Researcher: The target is a DUF3127 domain-containing protein, or possibly one domain of it: MDNEIKIKGTVAVLCPLRQGRSKSTGALWQSQVFVLDTGGRFPCKVPIKLFGEAVEKFPLRLGQEVTAYIDLDGREYNGVWYSEIKAWKIEYSTGAAQA

The starting binder is a nanobody: EVQLVESGGGLVRAGGSLRLSCAASLRGLHGNDLAVGWFRQDPGKEREFVAAILLYNGKTSYPDSVKGRFTISKDNARNAVYLQMNNLKPEDTAVYYCAVVKLYDNGLDDEHYWGQGTQVTVSS

Predicted complex (target, then binder):
Amino acid sequence: MDNEIKIKGTVAVLCPLRQGRSKSTGALWQSQVFVLDTGGRFPCKVPIKLFGEAVEKFPLRLGQEVTAYIDLDGREYNGVWYSEIKAWKIEYSTGAAQA
Amino acid sequence: EVQLVESGGGLVRAGGSLRLSCAASLRGLHGNDLAVGWFRQDPGKEREFVAAILLYNGKTSYPDSVKGRFTISKDNARNAVYLQMNNLKPEDTAVYYCAVVKLYDNGLDDEHYWGQGTQVTVSS
Repeated sequence: MDNEIKIKGTVAVLCPLRQGRSKSTGALWQSQVFVLDTGGRFPCKVPIKLFGEAVEKFPLRLGQEVTAYIDLDGREYNGVWYSEIKAWKIEYSTGAAQA
Repeated sequence: EVQLVESGGGLVRAGGSLRLSCAASLRGLHGNDLAVGWFRQDPGKEREFVAAILLYNGKTSYPDSVKGRFTISKDNARNAVYLQMNNLKPEDTAVYYCAVVKLYDNGLDDEHYWGQGTQVTVSS
């Protein structure tokens, strides 16, 4: 896959872990949102979600500089479109070889 | 794009066994929010959950009605999910559907991407 989408930034917010159970299958899920601050001339604060195993595999700390490899997706519900940015890999910058 | 093809259905006597296969084309590569499930539908009734497997850790779940008789498994090399059905009963007669189940953490219902189904008929 040579068209990977990635975004580099500093972890500005770590949201609480969320957990639940699928009603249709009983499967347990977990997720955590973090917000990257992209910095630079035109900074953005980008909320990115870790889902399932990714929550445990990619621990994050406030102030940590990372590159998040992301999938973009969306879903319609009651006439409203919701977008999601989900990270499937995190690369840690300088000295943060925590992955 | 999710594409699912079920196979392995047929006619079998009560007490017999049958193995269903689901060839699953999942080009998303990163299935942390996905499960694959088997569901069945009796004529005139709603679809009923039968078995599920989480793609990222392989954990399985079953309703009491099939626990101990049915086993879901996956084969990563063949990109396939199987449902082994043992000690079949006439009550297990139904159309069996494979589904990819996308999980949400925000209160939305699960999304299901259904196959076309395969008929299982258990005669007494």

What is the site like?

Modeller: It is mostly strands, with a loop carrying S24 and T25 and a helical stretch around E53. The target's aromatic W29, F51, Y77 and W88 lie among charged residues such as K49, D71, D73, R75 and K86. All structures and outcomes here are computational predictions, with no experimental measurements behind them. Numbering runs sequentially along each chain, without an antibody scheme. Each variant is compared with the reference, the best design so far.

Researcher: What does E111Y/H112F do in the binder's CDR3?

Modeller: The predicted effect is positive, and this becomes the reference. Y111 lies against the target's R75 as the glutamate did, while F112 trades a hydrogen bond to the target's S24 for packing. Aromatic rings may cover this surface better, but neither mutation can be credited alone.

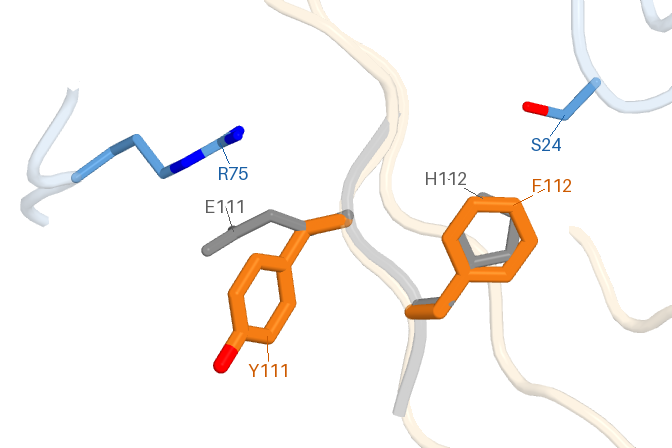
E111Y/H112F beside the target's S24 and R75, with old side chains gray, new ones orange and target residues blue. Here and below, any dashes link polar atoms that lie close in one sampled model; the text follows the consensus of the predictions, so the two can differ.

Researcher: And D109P, in the same loop?

Modeller: It is predicted to bind more tightly and is carried forward. Proline keeps the backbone hydrogen bond to the target's R75 and adds packing on its Y77. The ring may also steady the loop.

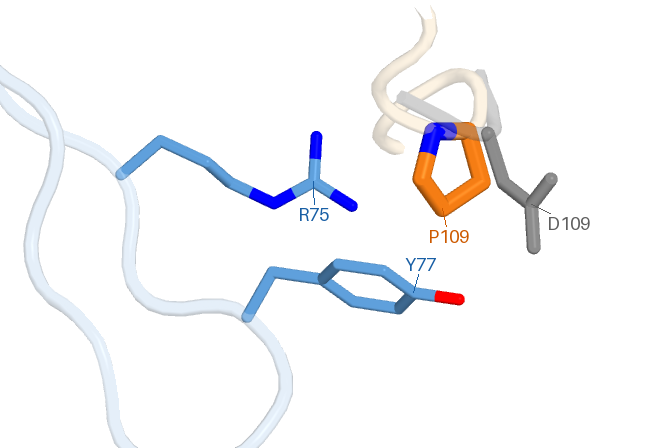
D109P with the target's R75 and Y77.

Researcher: How does D105L in CDR3 fare?

Modeller: It underperforms badly in silico, so D105 stays. The aspartate forms a salt bridge with the target's K49, a hydrogen bond to S31 and a backbone hydrogen bond to R18, while nestling against W29 and F51. With leucine, no reliable binding pose emerges. I infer that this spot needs the carboxylate, despite the aromatic surroundings.

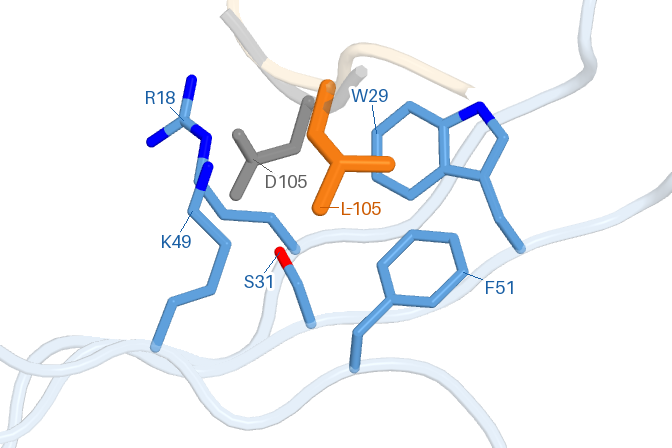
D105L with the target's R18, W29, S31, K49 and F51.

Researcher: What about H30R in CDR1?

Modeller: The modelled interaction gets stronger, giving a new reference. Histidine hydrogen-bonds to the target's D71 and rests on its W88. Arginine keeps the W88 contact and forms a salt bridge with D71, so a long, positive side chain seems to suit both neighbours.

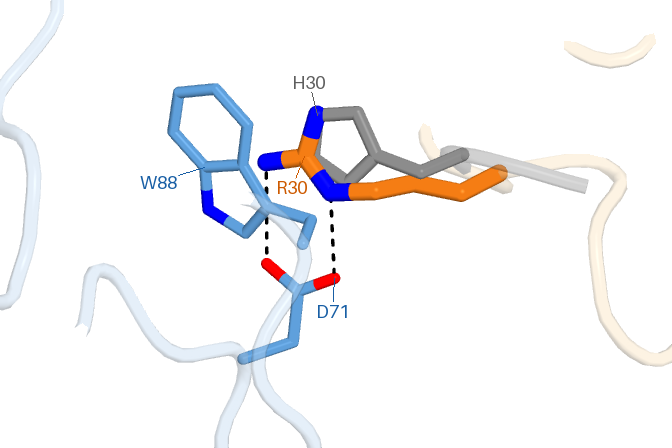
H30R with the target's D71 and W88.

Researcher: And L29F, next door on the binder?

Modeller: The predicted effect is neutral, and the reference keeps L29. Neither side chain touches the target consistently, so the larger ring apparently has nothing to engage.

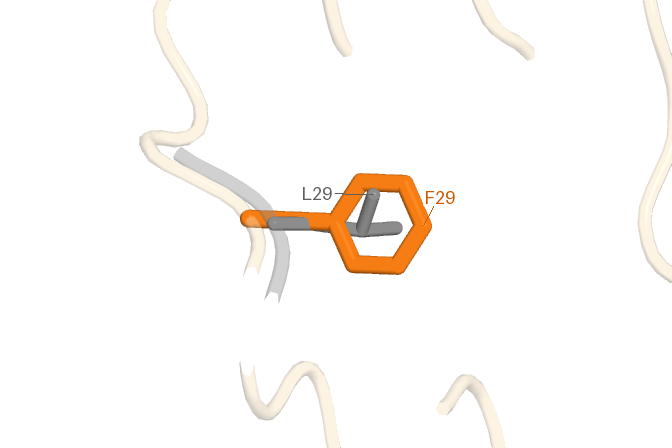
L29F, with no target residue near enough to draw.

Researcher: What happens with P109G?

Modeller: Predicted binding is weaker, so proline stays. Glycine preserves the backbone bond to the target's R75 but loses the packing on Y77, and the binder's Y111 no longer rests on R75. That fits proline supplying both contact surface and stiffness.

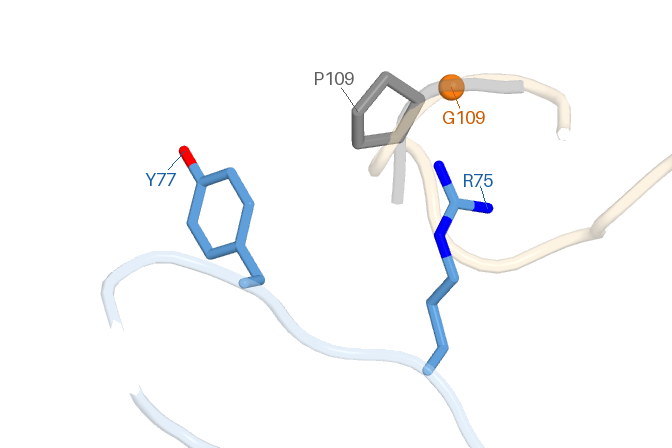
P109G with the target's R75 and Y77.

Researcher: How about D33L in CDR1?

Modeller: The predicted effect is negative, and D33 is retained. Aspartate lies against the target's F51 and pairs with its K86. Leucine touches F51 and W29 but cannot make the salt bridge, and the extra nonpolar contact seems too little to compensate.

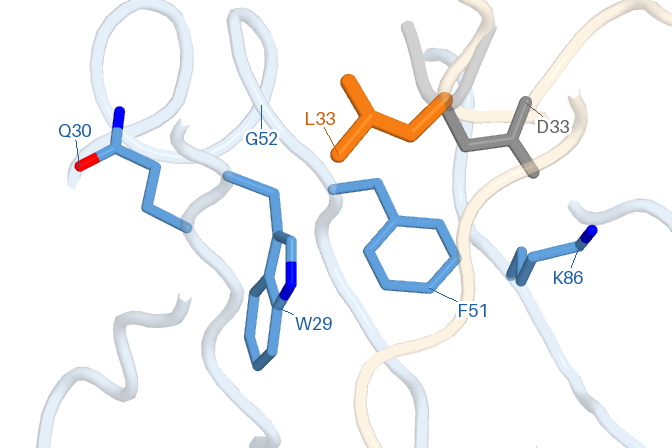
D33L with the target's W29, Q30, F51, G52 and K86.

Researcher: What does Y104F do in CDR3?

Modeller: This variant is predicted to bind more weakly and is set aside. Both rings pack on the target's R75 and E84, so the direct contacts don't explain it. The binder's K102 does lose a salt bridge with E84, hinting that the hydroxyl helps organize this polar patch.

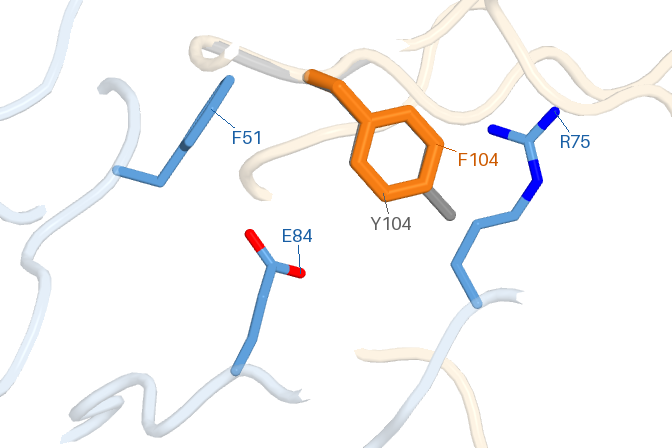
Y104F with the target's F51, R75 and E84.

Researcher: And R30H/P109G together?

Modeller: The pair underperforms in silico, leaving the reference unchanged. Histidine reduces the salt bridge with the target's D71 to a hydrogen bond, and glycine gives up the target's Y77. Both substitutions are less favored individually too, though their shares here can't be separated.

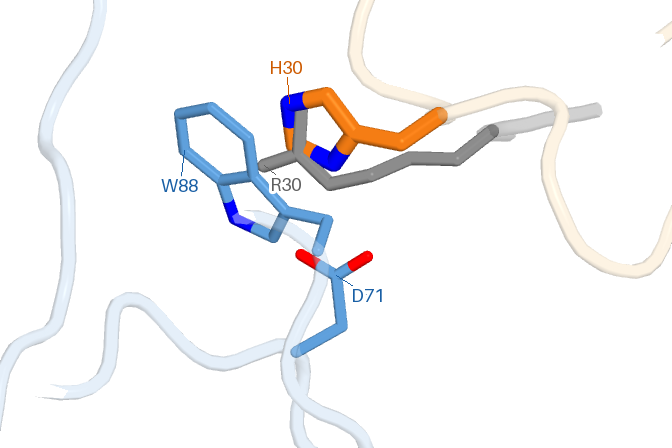
R30H with the target's D71 and W88.

Researcher: What about K102N in CDR3?

Modeller: The modelled interaction gets weaker, so lysine remains. It bridges the target's D73 and E84, whereas the shorter, neutral asparagine makes no lasting contact. Those two salt bridges probably outweigh any repulsion from the target's nearby K86.

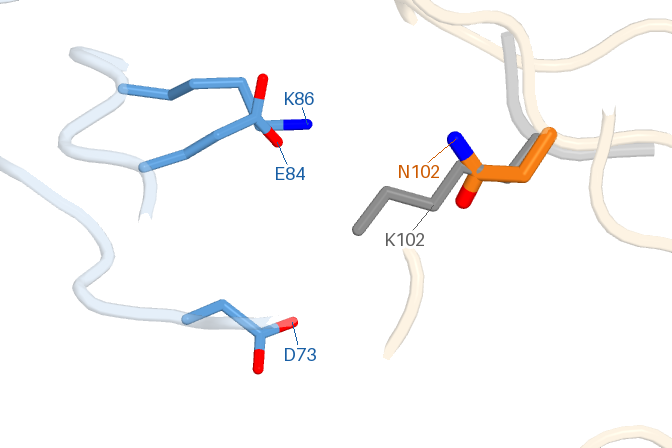
K102N with the target's D73, E84 and K86.

Researcher: How does R30E fare?

Modeller: Its predicted effect is negative, and R30 stays. Glutamate holds neither the target's D71 nor its W88, plausibly because D71 repels it. This fits the preference for arginine over histidine, which in turn can at least donate a hydrogen bond.

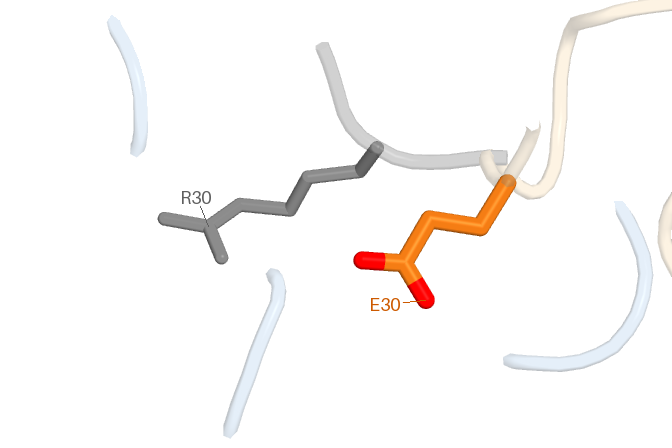
R30E, with the old binder laid onto the new pose and no target residue near enough to draw.

Researcher: And L108R in CDR3?

Modeller: It is predicted to bind far more weakly, so leucine is kept. Both residues pack on the target's Y77 and Y82, which leaves the size of the drop unexplained by direct contacts. A charge may be unwelcome on this aromatic patch near the target's R75. The binder's K102 also loses its bridge to the target's E84.

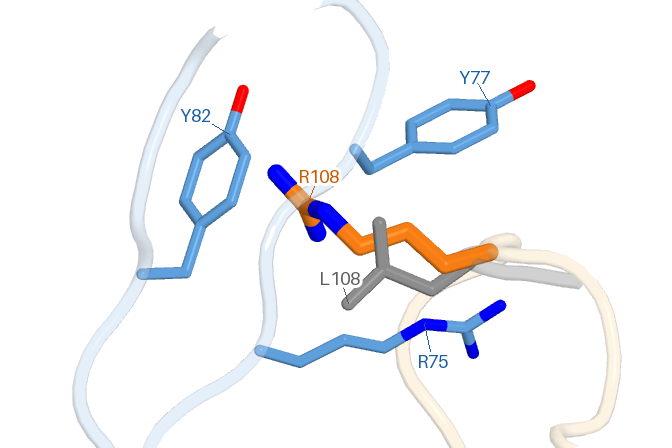
L108R with the target's R75, Y77 and Y82.

Researcher: What does L108S/F112H do?

Modeller: The modelled interaction gets much weaker, and neither mutation is adopted. Serine only grazes the target's R75 and Y77, giving up leucine's packing on the two tyrosines. H112 goes back to hydrogen-bonding with the target's S24. Lost nonpolar contact is a plausible cause, but the pair doesn't show which mutation matters more.

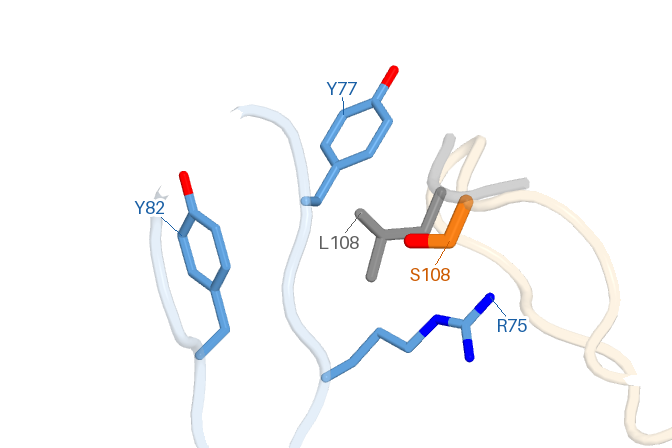
L108S with the target's R75, Y77 and Y82.

Researcher: How about Y56W in CDR2?

Modeller: It outperforms the reference in silico and replaces it. Tyrosine packs on the target's G52 and E53. Tryptophan keeps both and reaches the target's E56, so its broader ring probably covers more of the helical stretch.

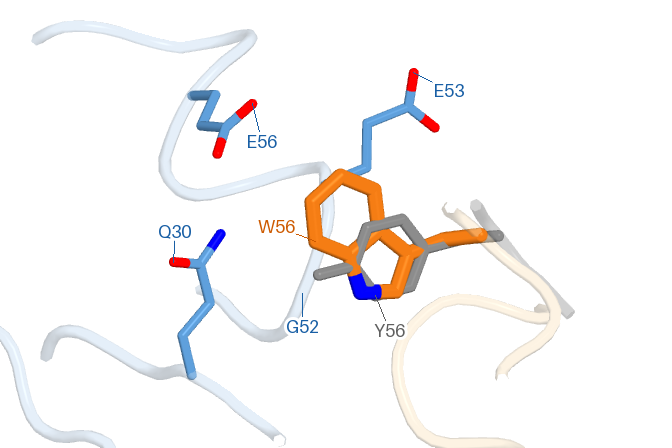
Y56W with the target's Q30, G52, E53 and E56.

Researcher: And W56Y/L108D?

Modeller: The predicted effect is strongly negative, so the reference stands. Tyrosine gains a hydrogen bond to the target's Q30 but loses its E56. D108 forms a salt bridge with the target's R75, yet leaves Y77 and Y82, and the binder's P109 loses its backbone bond to R75. Since Y56 alone is only moderately less favored, D108 probably contributes, although it isn't isolated.

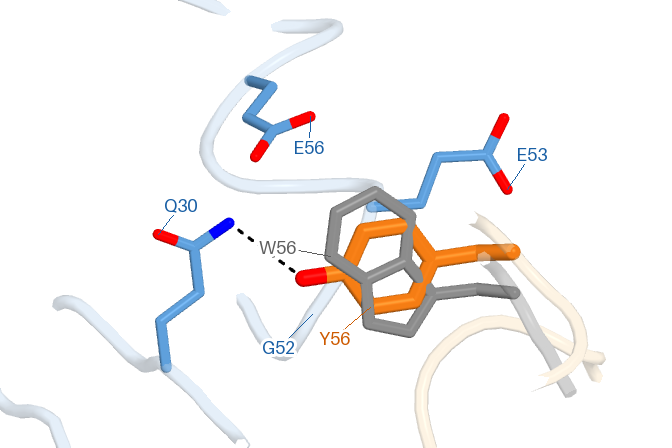
W56Y with the target's Q30, G52, E53 and E56.

Researcher: What happens with L54Y/Y104M, in CDR2 and CDR3?

Modeller: This variant is predicted to bind much more weakly and is not kept. Y54 packs on the target's A27, L28 and W29, where leucine makes only glancing contact. M104 merely brushes the target's W29 and R75, losing tyrosine's packing on R75 and E84 and the hydrogen bond to R75 seen in this reference. Given Y104F, I suspect position 104, but L54Y on its own remains untested.

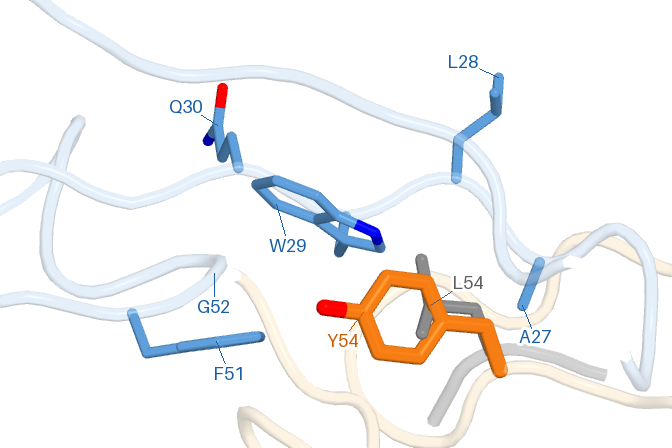
L54Y with the target's A27, L28, W29, Q30, F51 and G52.

Researcher: Which design is best overall?

Modeller: The one carrying H30R/Y56W/D109P/E111Y/H112F. It is predicted to bind far more tightly than the start, with a confidently modelled interface. Its sequence is: EVQLVESGGGLVRAGGSLRLSCAASLRGLRGNDLAVGWFRQDPGKEREFVAAILLWNGKTSYPDSVKGRFTISKDNARNAVYLQMNNLKPEDTAVYYCAVVKLYDNGLPDYFYWGQGTQVTVSS

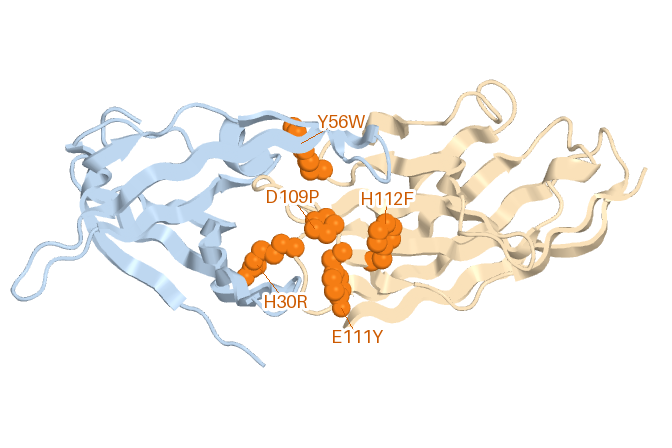
The final complex, with the target pale blue, the binder pale orange and side chains that differ from the start as orange spheres.

Researcher: So what does this target want from a binder?

Modeller: The predictions favor matched charges at four binder positions: D105 facing the target's K49, K102 between D73 and E84, D33 facing K86, and R30 against D71 and W88.

Around these, they favor nonpolar and aromatic cover: the binder's L108 on the target's Y77 and Y82, P109 on Y77, and W56 along the helical stretch. Binder position 104 prefers tyrosine, hydroxyl included, beside the target's R75 and E84. The binder's Y111 and F112, against the target's R75 and S24, are supported only as a pair.

They argue against removing or reversing the paired charges, placing glycine at binder position 109, or putting a charged or small polar residue at 108, though only arginine is tested there alone. Added bulk away from the target, as at binder position 29, brings no predicted gain.